The target is an anti-sigma-factor antagonist from Mycolicibacter, or possibly one domain of it. The site consists of its N-terminal strand, the loop that follows and the face of a neighbouring helix.

Target sequence: MVAADGEIDAANAAPFADYARRCADCCEWLILDLAELAFIGTVGFTALQSVSARCAAAQTRLMVVPSPAVTSVLRICDPQSRLPLVPSLADALADVQKSGRPLRAVT

The binder is a 125-residue nanobody with this starting sequence: QVQLVESGGGLVQPGGSLRLSCAASGFTFSDYYMNWVRQPPGKGLEWVSDINPDGSSTTYADSVEGRFTIIRDNDKKMVYLQMTSLKTEDTAVYYCARGANIPGLRVIQRNFGYEGQGTQVTVSS

Numbering runs sequentially along each chain and follows no antibody scheme. All structures and effects here are computed predictions, with no experimental confirmation.

In the starting model, the binder's CDR3 loop runs alongside the target's strand. Binder G104, R106, I108 and R110 make backbone hydrogen bonds with target E7, D5, A3 and M1 respectively, while nearby binder side chains rest against the helix at P15, F16, Y19 and C23. Each mutant is made from the best design so far, the parent sequence, and is compared with it.

We begin with V107S, which changes a binder valine lying against the rings of target F16 and Y19. The predicted effect on binding, judged against the parent sequence, is a large reduction. No reliable pose emerges, but serine is probably too small and polar to cover those rings, and the valine stays.

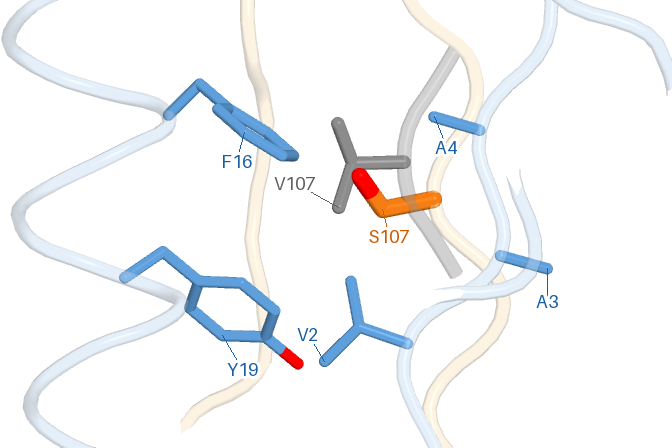
V107S is shown with target V2, A3, A4, F16 and Y19, with the old side chain in gray, the new one in orange and the target's residues in blue. Here and below, any dashes link polar atoms that lie close in one sampled model; a bond that most other predictions lack is treated as absent in the text.

L105Y replaces a leucine nestled among target A4, G6, I8, N12 and F16. In this mutant, interaction with the target is expected to be strongly disfavoured. The binder cannot be placed with confidence. The hollow between strand and helix likely has too little room for tyrosine's rigid ring and hydroxyl.

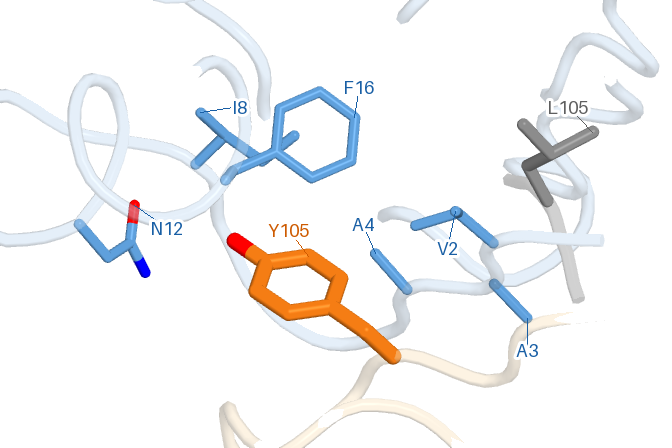
L105Y is shown near target A4, I8, N12 and F16, with the old binder laid onto the new pose.

V107Y puts an aromatic ring in place of the valine that touches target F16 and Y19. Should the binder carry it, its predicted affinity falls steeply, and the model settles on no dependable complex. Taken with the serine result, this suggests that the position needs a side chain both compact and nonpolar.

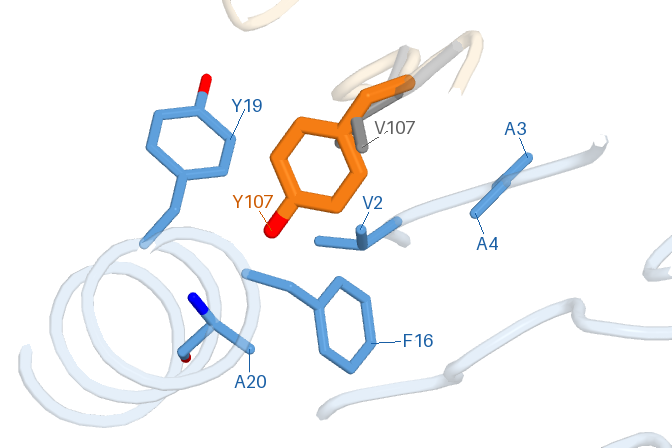
V107Y is shown with target V2, A4, F16, Y19 and A20.

G104R adds a long, charged side chain to a glycine whose backbone pairs with target E7. When we examine modelled binding, the result is a heavy loss relative to the parent sequence. There is no trustworthy pose to inspect, but the loop may need glycine's small size or backbone freedom to approach so closely.

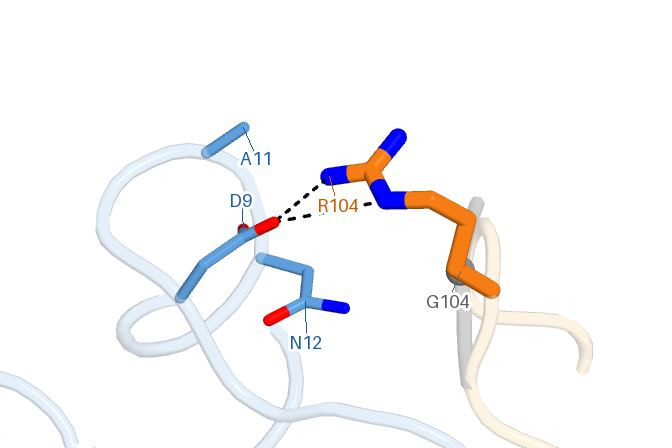
G104R is shown with target D9, A11 and N12.

R106I changes an arginine that holds target D5 through both a backbone hydrogen bond and a salt bridge. Our calculations indicate that it strongly disfavours complex formation, leaving the binder's placement uncertain. Isoleucine can offer the same backbone groups but no charge, so the missing salt bridge is the likely cause.

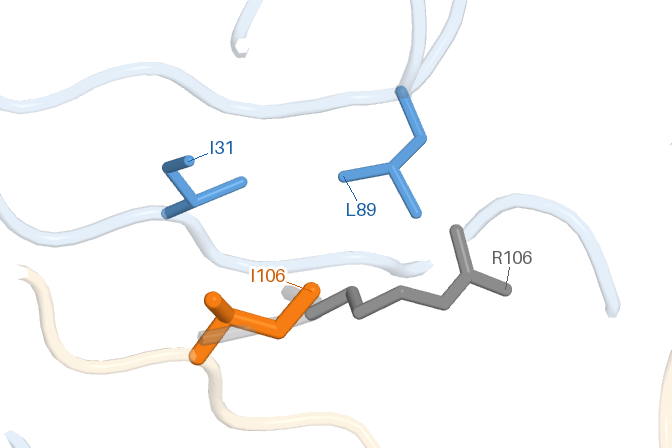
R106I is shown with target I31 and L89, with the old binder laid onto the new pose.

A100S adds a hydroxyl to the alanine that rests against target Y19. Under this change, computed affinity goes down sharply, and no convincing pose remains. Burying a hydroxyl against the ring may be costly, though the contacts hardly explain so large an effect.

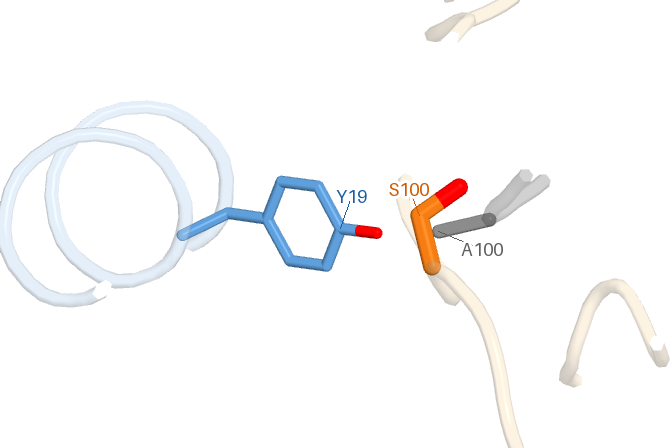
A100S is shown beside target Y19.

I108V trims a methyl group from an isoleucine that lies over target A3 and pairs with its backbone. The predicted effect on binding is about neutral, so the parent sequence stays. Valine keeps the backbone bond but loses the packing against A3, suggesting that this side-chain contact contributes little by itself.

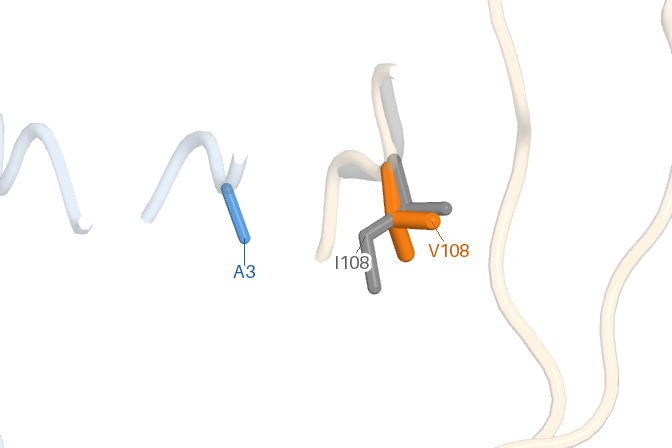
I108V is shown beside target A3.

I108A cuts the same isoleucine over target A3 back to a single methyl. Here interaction with the target is predicted to be disfavoured. The backbone bond survives, but the packing against A3 goes, and binder L105 also loses touch with target A4. Some nonpolar bulk at 108, which valine still supplies, may help seat the surrounding loop.

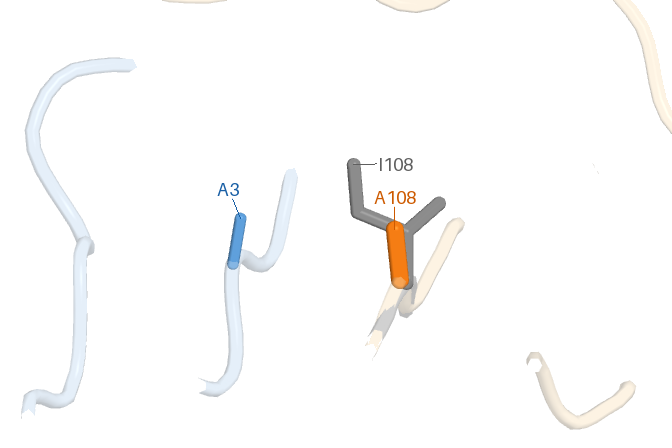
I108A is shown beside target A3.

I102Q puts a polar amide where isoleucine touches target N12, P15 and F16. Should the binder carry this change, its affinity is expected to fall a long way. The modelled complex is unreliable, and a flexible, polar side chain is probably a poor match for the largely nonpolar start of the helix.

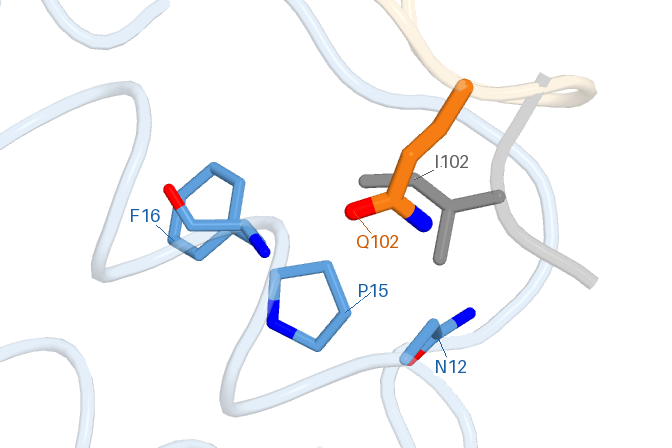
I102Q is shown with target N12, P15 and F16.

I108W swaps the isoleucine over target A3 for a broad indole ring. For modelled binding, the result is a gain, and this mutant becomes the parent sequence. Tryptophan keeps both the backbone bond and the packing with A3, and also reaches target M1. There seems to be room here for a large nonpolar face to cover more of the strand.

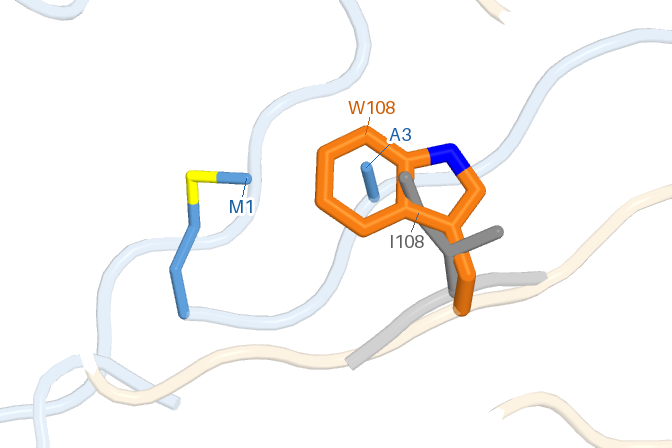
I108W is shown with target M1 and A3.

V107T exchanges a methyl for a hydroxyl on the valine, which in this parent sequence touches only target Y19. Our calculations indicate that it disfavours complex formation, and it is dropped. Threonine contacts both F16 and Y19, so shape seems an unlikely problem. More probably the hydroxyl is unwelcome against the rings, in line with serine at this position.

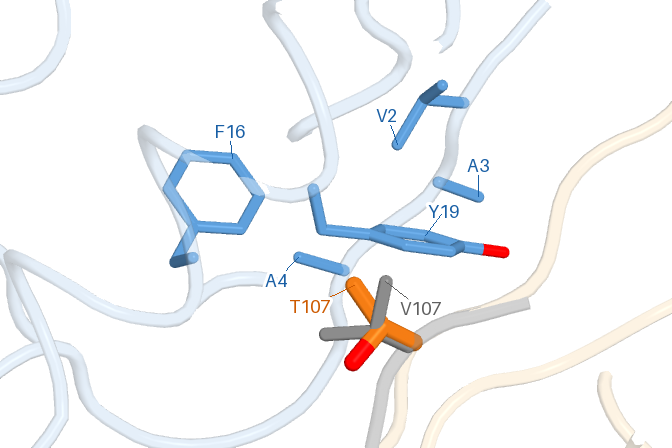
V107T is shown with target V2, A3, A4, F16 and Y19.

W108R replaces the tryptophan covering target M1 and A3 with a positively charged side chain. Under this change, predicted affinity goes down greatly, with no credible pose. Across the variants at 108, size alone appears insufficient: the strand seems to favour bulk that is nonpolar.

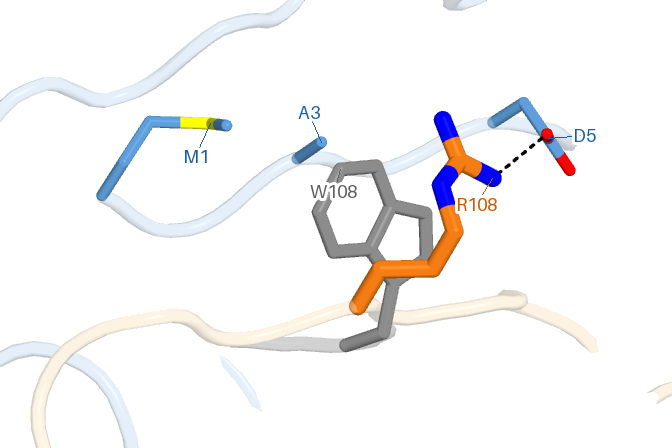
W108R is shown with target M1, A3 and D5.

Q109D puts a shorter, acidic residue in place of a glutamine that leans on target Y19 and hydrogen bonds to it. The computed effect on binding is an improvement, and D109 joins W108 in the parent sequence. Aspartate keeps both interactions with Y19 and adds contact with target V2 and C23. The shorter side chain may let the loop sit closer, though the contacts show no salt bridge for its charge.

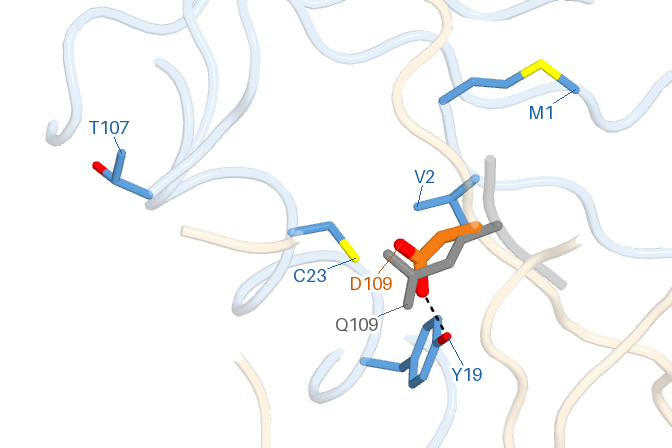
Q109D is shown with target M1, V2, Y19, C23 and T107.

Y114N changes a binder tyrosine whose backbone, in the current model, hydrogen bonds with that of target L103 in the C-terminal tail. Interaction with the target is predicted to be essentially unaffected, and the tyrosine is retained. Asparagine lacks that bond and only grazes target A105 and V106, so the pairing with the tail probably matters little.

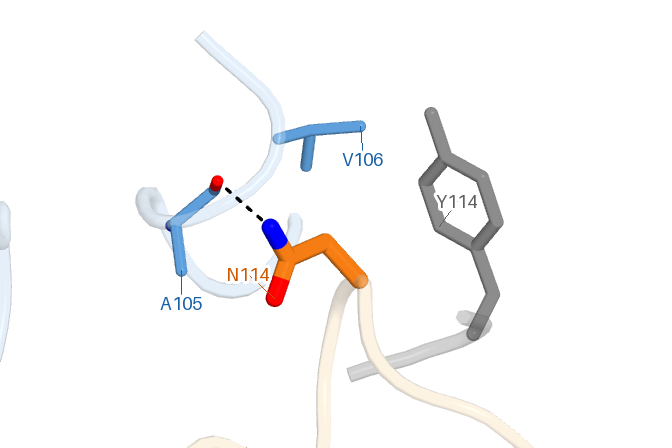
Y114N is shown with target A105 and V106, with the old binder laid onto the new pose.

I102P introduces proline where isoleucine now touches target N12 and P15. With this change the binder's predicted affinity rises, and it is carried into the parent sequence. Proline keeps the same partners. Elsewhere, binder Y32 comes to rest on target Y19, binder R98 gains a backbone hydrogen bond to Y19, and binder V107 regains target F16. Unlike glutamine, proline is nonpolar and rigid, and it may hold the loop in a shape that fits the helix better.

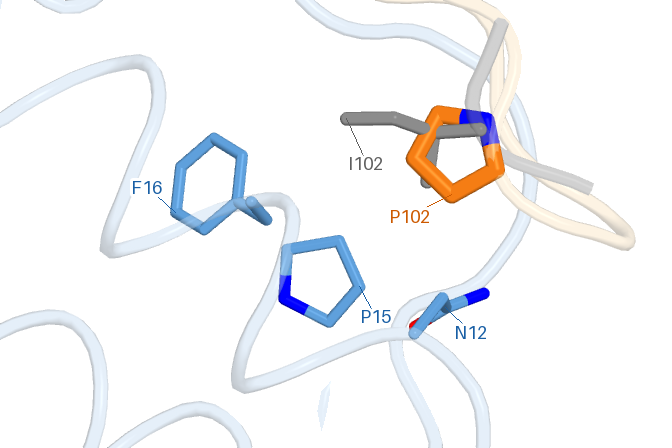
I102P is shown with target N12, P15 and F16.

F112H puts a smaller, more polar ring in place of a phenylalanine that now only brushes target R104 and V106. Modelled binding shows a large loss relative to the parent sequence. Histidine makes no consistent contact with the target, and binder Y114 loses its packing against target R104. Such light contacts do not explain the size of the loss; perhaps phenylalanine supports the fold of the binder's own loop.

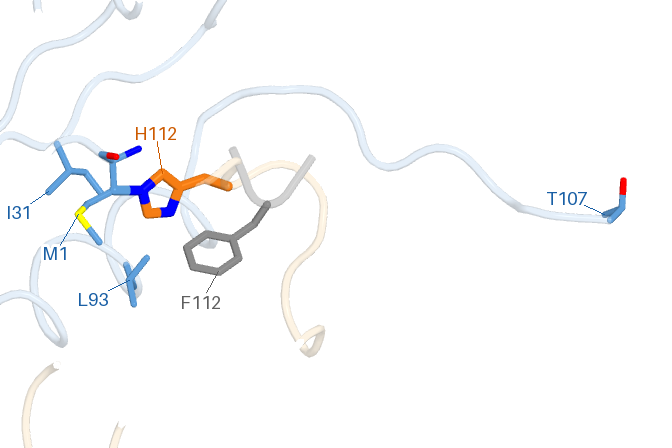
F112H is shown with target M1, I31, L93 and T107.

The best design overall carries I102P, I108W and Q109D. Its interface is modelled with confidence, and it is predicted to bind far better than the starting design.

Final sequence: QVQLVESGGGLVQPGGSLRLSCAASGFTFSDYYMNWVRQPPGKGLEWVSDINPDGSSTTYADSVEGRFTIIRDNDKKMVYLQMTSLKTEDTAVYYCARGANPPGLRVWDRNFGYEGQGTQVTVSS

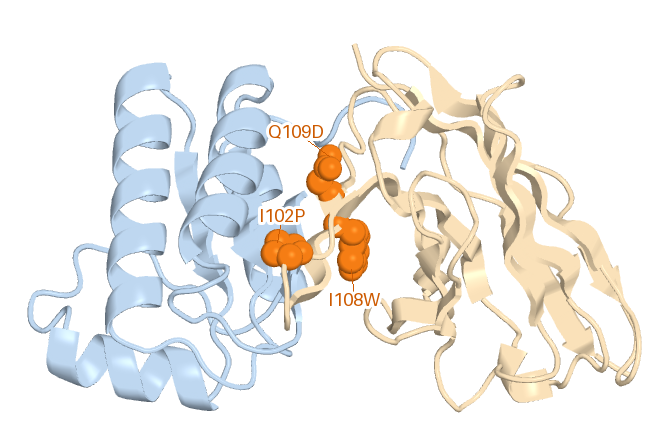
The whole final complex is shown with the target in pale blue, the binder in pale orange and the side chains of P102, W108 and D109 as orange spheres.

The predictions favour a binder that pairs its CDR3 backbone with the target from M1 to E7, keeping glycine at binder position 104 and arginine at 106 for the salt bridge to target D5. Facing the target's loop and helix, they favour small to medium nonpolar side chains: A100, P102, L105 and V107. Binder position 108 benefits from a broad aromatic face over target M1 and A3, and 109 from a short hydrogen-bonding aspartate beside target Y19. Binder F112 is best kept, while 114 appears more tolerant. The binder changes to avoid are polar residues at 100, 102 or 107, tyrosine at 105 or 107, arginine at 104 or 108, alanine at 108, histidine at 112, and loss of the arginine at 106.